The target is a CHY-type domain-containing protein.

Target sequence: MPKVYGATVDKETRCIHYHTPYDIIAIKFKCCEKYYPCFKCHNESEKHRPKRWHSDEFQVNAIMCGVCGHEMSIETYMMSEACPECDAHFNNRCKFHYHHYFEI

Starting antibody Fv, with each chain numbered sequentially: VH: EVQLVQSGAEVKKPGSSVKVSCKASGGTFSDSKISWVRQAPGQGLEWMGGIFLIYDETNYAQKFQGRVTITADESTSTAYMELSSLRSEDTAVYYCARKDIRRGNIPISWGQGTLVTVSS VL: NFMLTQPHSVSESPGKTVTISCTRSSGNIGIMSVYWYQQRPGSAPTTVIYRSNQRPSGVPDRFSGSIDSSSNSASLTISGLKTEDEADYYCQSRDDTGRIIVFGGGTKLTVL

Predicted complex (target, then binder):
């Protein structure tokens, strides 16, 4: 399981900002290639401005399921409601925050 | 490493119900997603439904919605499947299968199967 | 709702290679992991492929799995075919929610 940075509160990548049972993903940020649970964790920990993944980069494995450690492409993550490996449910409200991570 | 042991074979009359048990040993039971899959004689595998323990969530195949109830008892590490209003076409071997949600790199474990015969 | 379509039966001689297809009727086969199960007569199924292309410990490396996005299908390939490979084979995937499991209709492999 890759290292997850930021203010995590458990081993399933929940953080102080987002910690419902469904907050189980970590995002690899393009700017530093580190996994964080959310954009707030990244921006509180890093001095640089975040860079977003371009739509032509959505095949990059930049999403991790915090429950099982499976890494997936951005495209796969956006097209599913659960982890393709362990079936752990994604938080469907995360779509409102995609613009922090991805150019859509 | 996780073993699933199912209850023994049953013979039932039409219109009755059956409840099959599936006891898990090894692993952490609360990390389980448990499915029930049946197989009629000479036929393929048919998913009936499952329970996702961490969410206490059940999901059923549309064909069985309203007739099947899946439950689990964490204190005994046992899952149950109850099928009501039995008919002769429900004669099948019933399997439980377990997926570990934290160790996604291990294969699904299968129980030995439980034959349920519905006498005509 | 979607279906996974497999050939009803396939046959091949020992030492040859067989490929069993699993075609998804709607949605994208490449999103959810595909599983393959082997079932010998009178026995419970066993997993021969998980995560679309991974072998469990104890499964010979002559078993392989693949995804073909252009045909929206998965394949199980068995090379160096042996008489003990004679069995029924099922593919399995999930709907886009991950909550509903779908099996293929099954393929009877005969080794002549």

However plausible they seem, the structures and binding effects described here are computed predictions, not measurements.

In the first trial, the heavy Phe52Tyr substitution enhances predicted affinity for the target. The starting design cannot be placed reliably, so the contacts of this CDR-H2 phenylalanine are unknown. The tyrosine rests against target Asp87 and Ala88 and hydrogen-bonds to the backbone of Cys86 and Ala88. Since the two side chains differ only by a hydroxyl, that group probably anchors the ring to the exposed main chain of the target loop. This variant becomes the parent.

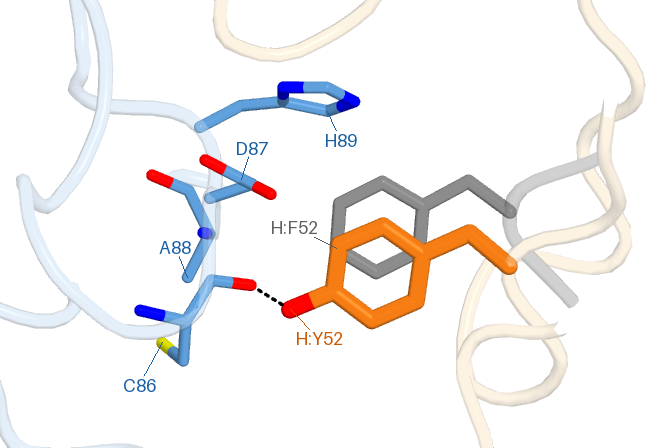
Heavy Phe52Tyr beside target Cys86, Asp87, Ala88 and His89, with the old side chain gray, the new one orange and target residues blue. The close-ups each come from a single predicted structure, whose polar contacts are dashed; some don't hold up in repeat predictions, and the text doesn't count them.

Per the model, heavy Lys33Leu/Tyr52Phe probably lowers affinity, and by a wide margin. In the parent, heavy Lys33 of CDR-H1 lies against target Asp87 and forms a salt bridge with it. Leucine cannot pair with a carboxylate, and phenylalanine gives up the hydroxyl just gained. The variant has no dependable binding mode, and either loss could contribute.

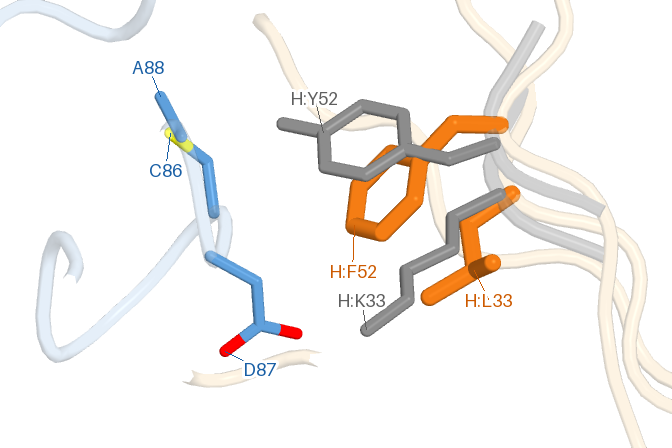
Heavy Lys33Leu/Tyr52Phe overlaid on the parent's pose, near target Cys86, Asp87 and Ala88.

The predicted consequence of heavy Lys99Tyr/light Arg51Ser is greatly weakened binding. Both original residues engage target Glu85: heavy Lys99 in CDR-H3 hydrogen-bonds to its backbone, while light Arg51 in CDR-L2 lies alongside it in a salt bridge. Removing both positive charges beside an acidic loop may explain why the variant finds no settled position, although their shares cannot be separated.

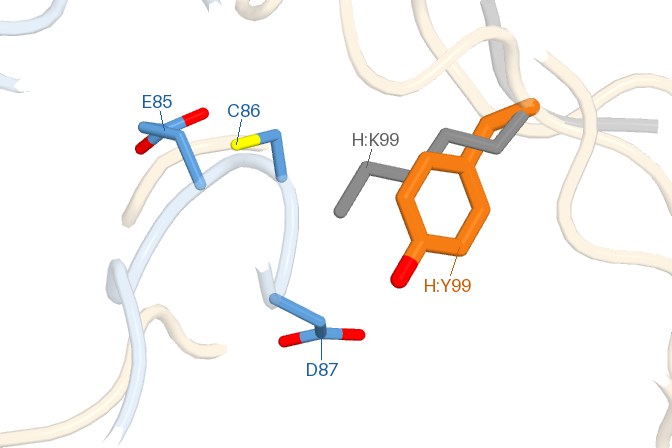
Heavy Lys99Tyr with target Glu85, Cys86 and Asp87.

Against the target, the light Ile31Arg variant is expected to perform far worse than the parent. This CDR-L1 isoleucine nestles against target Thr76 and Met79, both helical, and the adjoining Ser80. Arginine brings a long, charged side chain to a patch that seems to suit a compact nonpolar one, and the modelled complex becomes uncertain.

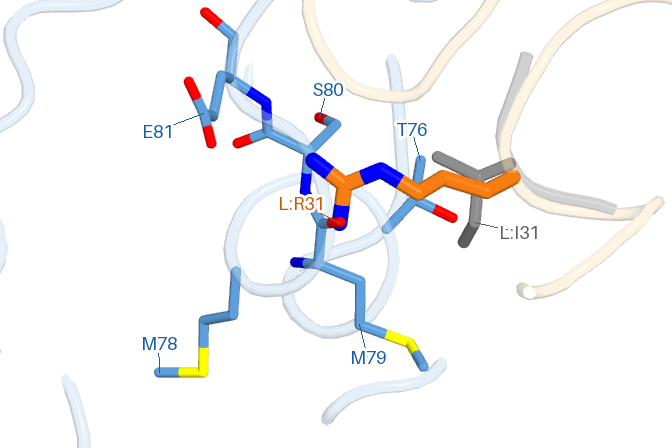
Light Ile31Arg overlaid on the parent's pose, near target Thr76, Met79 and Ser80.

Compared with the parent, heavy Arg102Thr is computed to bind much more weakly. From CDR-H3, the arginine forms a salt bridge with target Glu12 and a hydrogen bond to the backbone of Val67. The variant's own contacts cannot be assigned, but threonine is short and neutral, and presumably supplies neither the reach nor the charge to link these separate target loops.

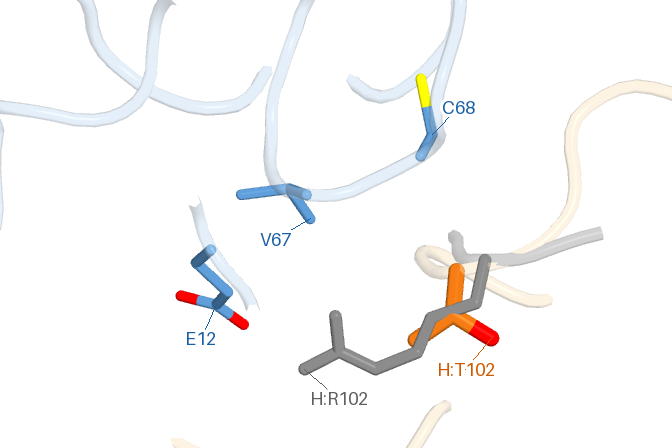
Heavy Arg102Thr superimposed on the parent complex, with target Glu12, Val67 and Cys68.

With heavy Lys33Thr in place, the binder falls far short of the parent in the prediction and has no well-defined orientation. Threonine cannot reproduce the lysine's salt bridge to target Asp87. Heavy Tyr52 is intact in this trial, so replacing the lysine is enough by itself to cause a large loss. Polarity alone appears to be no substitute for a positive charge on a long side chain.

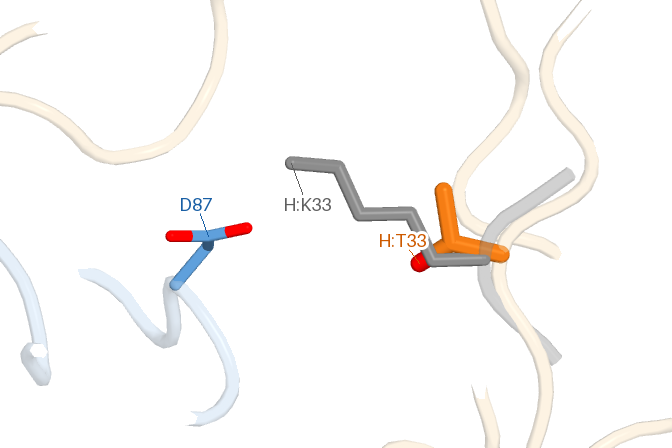
Heavy Lys33Thr overlaid on the parent's pose, beside target Asp87.

The heavy Lys99Trp/light Asp96Asn double substitution sharply reduces predicted affinity. In the parent, heavy Lys99 bonds to the backbone of target Glu85, and light Asp96 in CDR-L3 pairs its main chain with that of target Glu81 and Ala82. No trustworthy arrangement emerges for the variant. Exchanging a flexible amine for a bulky indole is the more drastic change, but the trial does not isolate it.

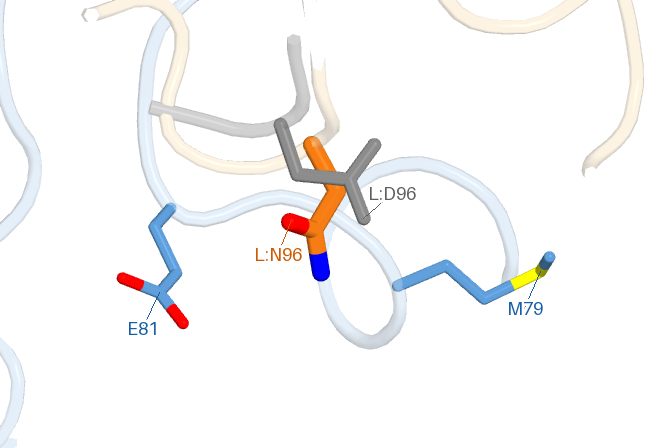
Light Asp96Asn with target Met79 and Glu81.

According to the model, heavy Ile101Met/light Gly98Tyr probably lowers affinity severely. Heavy Ile101 in CDR-H3 only grazes target Val67, Cys68 and Cys86, and light Gly98 in CDR-L3 just brushes target Ala82 and Asp87. Such faint contacts do not explain so large a loss. There may be no room for a ring where glycine sits, or methionine may fit poorly, but the variant's placement is too uncertain to tell.

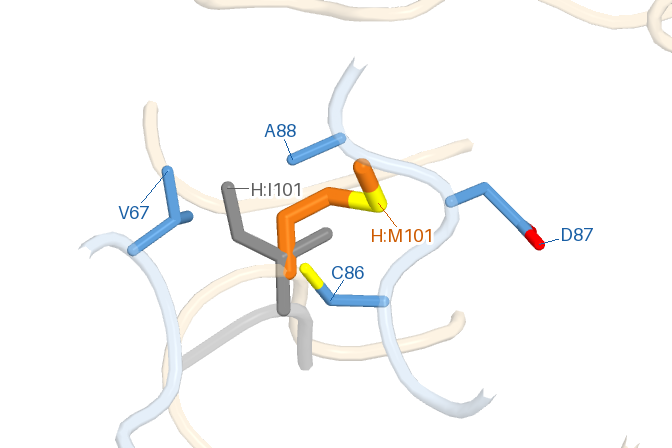
Heavy Ile101Met superimposed on the parent complex, with target Val67, Cys86, Asp87 and Ala88.

The computed consequence of light Asp96Ser is strengthened binding. Serine keeps the main-chain hydrogen bond to target Glu81, gives up the one to Ala82, and adds a further hydrogen bond to Glu81. A likely reason for the gain is that a small hydrogen-bond donor replaces a negative charge next to a glutamate. Asparagine also removes that charge, but the accompanying heavy Lys99Trp may have masked any benefit. The serine variant becomes the parent, retaining heavy Tyr52.

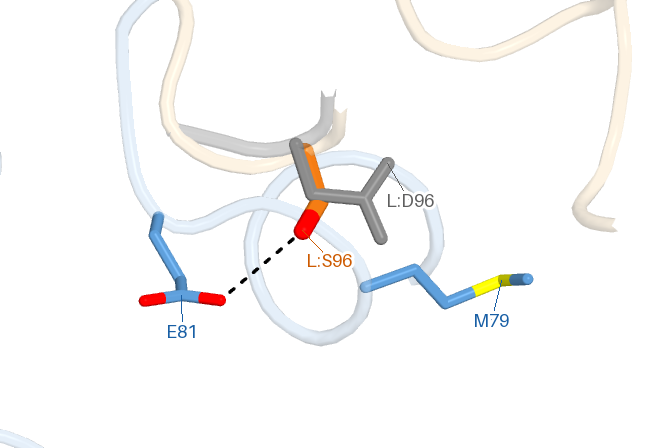
Light Asp96Ser with target Met79 and Glu81.

The heavy Tyr55Arg/light Ser33Thr variant is predicted to perform far worse than this parent. Heavy Tyr55 in CDR-H2 lies against target Tyr22, Ala88 and His89 and hydrogen-bonds to the His89 backbone. Light Ser33 in CDR-L1 holds the backbone of target Pro84 through both its main chain and its side chain. Arginine removes the aromatic ring, and threonine's extra methyl could crowd a close backbone pairing. Either might account for the lack of a convincing docked structure.

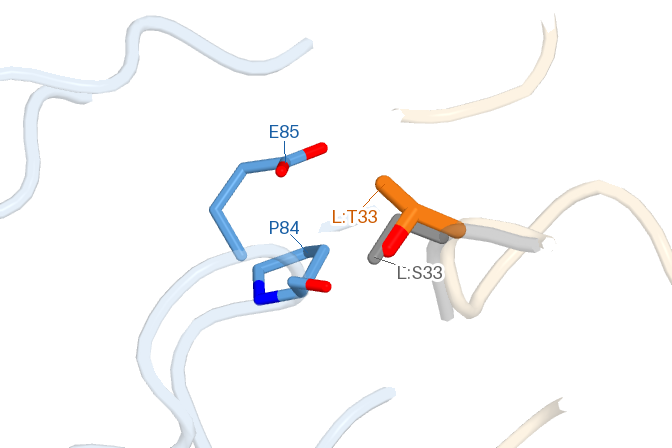
Light Ser33Thr overlaid on the parent's pose, near target Pro84 and Glu85.

The light Tyr35Phe substitution is roughly neutral with respect to predicted affinity. This CDR-L1 tyrosine makes only glancing contact with target Glu85, and phenylalanine makes no persistent contact. Elsewhere, a salt bridge from heavy Lys99 to target Asp87 disappears without evident cost. This hydroxyl seems to matter little, unlike that of heavy Tyr52, and the parent is kept.

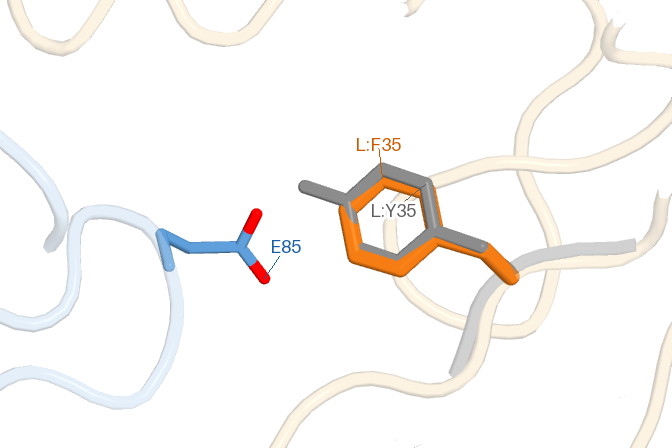
Light Tyr35Phe beside target Glu85.

Relative to the parent, light Arg51Asn gives weaker modelled binding. Asparagine still touches target Glu85 but cannot form the arginine's salt bridge. New contacts appear, with heavy Ile101 meeting target Cys86 and light Ser33 hydrogen-bonding to target Glu85, yet they do not make up the difference. Charge pairing thus appears to be an important part of what the arginine offers.

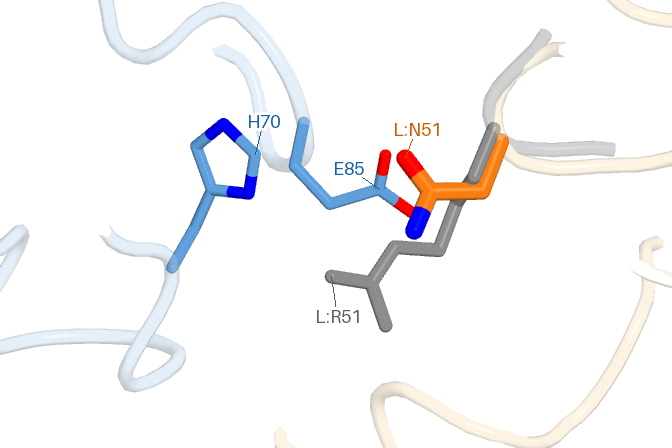
Light Arg51Asn with target His70 and Glu85.

With light Ile31Ser in place, the binder is expected to underperform the parent. Isoleucine contacts target Thr76 and Met79, whereas serine reaches only Met79, and a main-chain bond gained between light Ser96 and target Ala82 does not compensate. Together with the larger loss for arginine, this suggests that the position needs moderate nonpolar bulk to cover the helix surface.

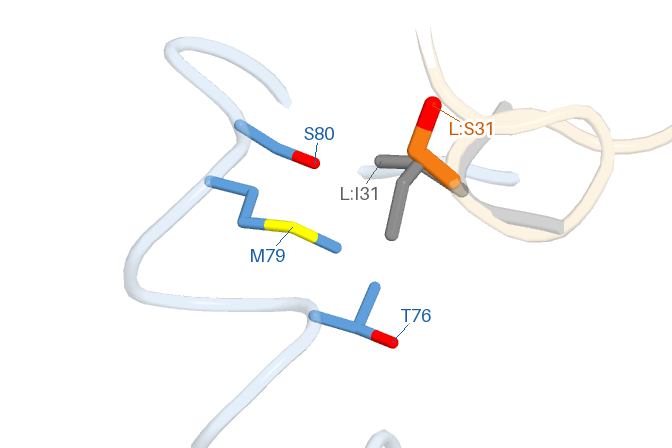
Light Ile31Ser with target Thr76, Met79 and Ser80.

Per the model, heavy Tyr55Val probably lowers affinity. Valine sits against target Pro21 and Tyr22, giving up the tyrosine's contacts with Ala88 and His89. Its neighbours rearrange as well. Heavy Tyr52 now touches target His89 but loses its packing on Asp87 and its bonds to the Cys86 and Ala88 backbone, while heavy Lys33 gains hydrogen bonds to target His89 and the Asp87 backbone. The large ring at heavy 55 may therefore help keep heavy Tyr52 in register.

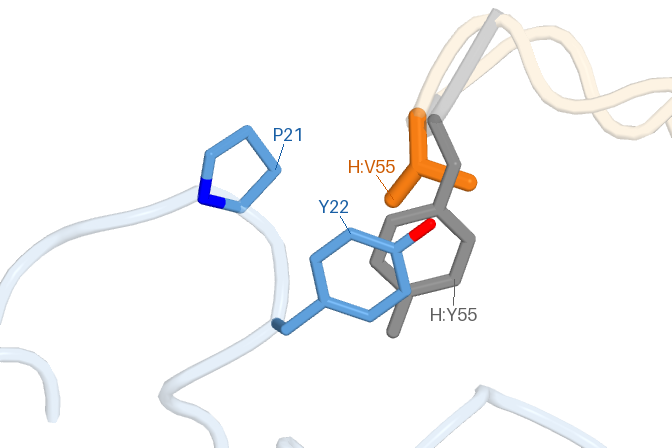
Heavy Tyr55Val near target Pro21 and Tyr22, with the parent overlaid on the variant's pose.

The predicted consequence of heavy Gly104Ile/light Ile101Val is strengthened binding. The glycine in CDR-H3 has no lasting contact, whereas isoleucine fits against target Cys68, His70 and Glu85. Hydrogen bonds also form from heavy Arg102 to the target Val67 backbone and from light Ser33 to target Glu85. Light position 101, in CDR-L3, makes no steady contact with either side chain. The added packing is the more obvious explanation, though neither substitution is tested alone, and both are carried forward.

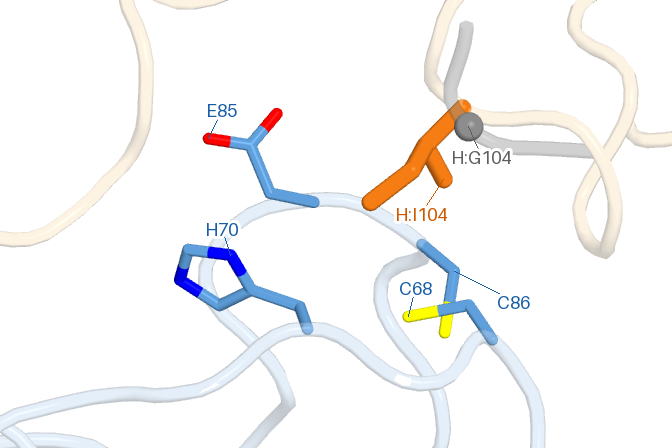
Heavy Gly104Ile with target Cys68, His70, Glu85 and Cys86.

The best design of the series thus combines heavy Phe52Tyr/Gly104Ile with light Asp96Ser/Ile101Val. It ranks far above the starting design in predicted binding, and its interface is modelled with moderate confidence.

Final design: VH: EVQLVQSGAEVKKPGSSVKVSCKASGGTFSDSKISWVRQAPGQGLEWMGGIYLIYDETNYAQKFQGRVTITADESTSTAYMELSSLRSEDTAVYYCARKDIRRINIPISWGQGTLVTVSS VL: NFMLTQPHSVSESPGKTVTISCTRSSGNIGIMSVYWYQQRPGSAPTTVIYRSNQRPSGVPDRFSGSIDSSSNSASLTISGLKTEDEADYYCQSRDSTGRIVVFGGGTKLTVL

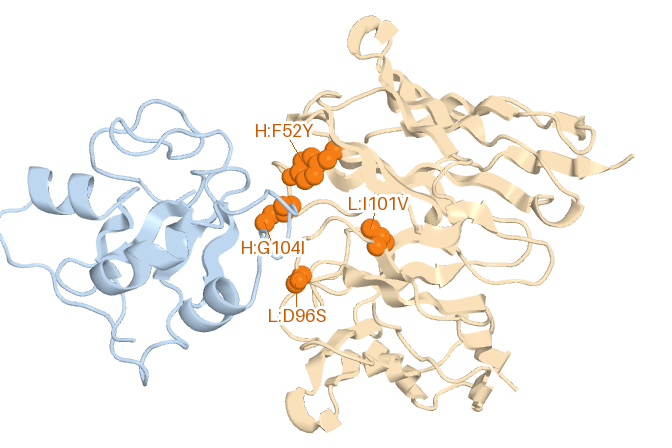
The whole final complex, with the target pale blue, the binder pale orange and side chains that differ from the start as orange spheres.

The predictions favor a binder that surrounds the target loop from Glu81 to His89 and meets the target's acidic side chains with long, positive ones. Heavy Lys33 pairs with target Asp87, light Arg51 with target Glu85, and heavy Arg102 with target Glu12 on a separate loop, and a single substitution supports the value of each. Heavy Lys99 and light Arg94 also pair with target Asp87 in the final model, although their individual contributions are untested.

They also favor hydroxyl-bearing residues along that loop: tyrosines at heavy 52 and 55, which combine packing with backbone hydrogen bonds, serine at light 96 beside target Glu81 and, less certainly, serine at light 33 against target Pro84. Isoleucine suits light 31 over target Thr76 and Met79, and probably heavy 104 against target Cys68 and His70, while light 35 accepts either tyrosine or phenylalanine. The changes to avoid are neutralizing the basic residues, placing an acid at light 96, removing the hydroxyl at heavy 52 or the ring at heavy 55, and making light 31 charged or small and polar.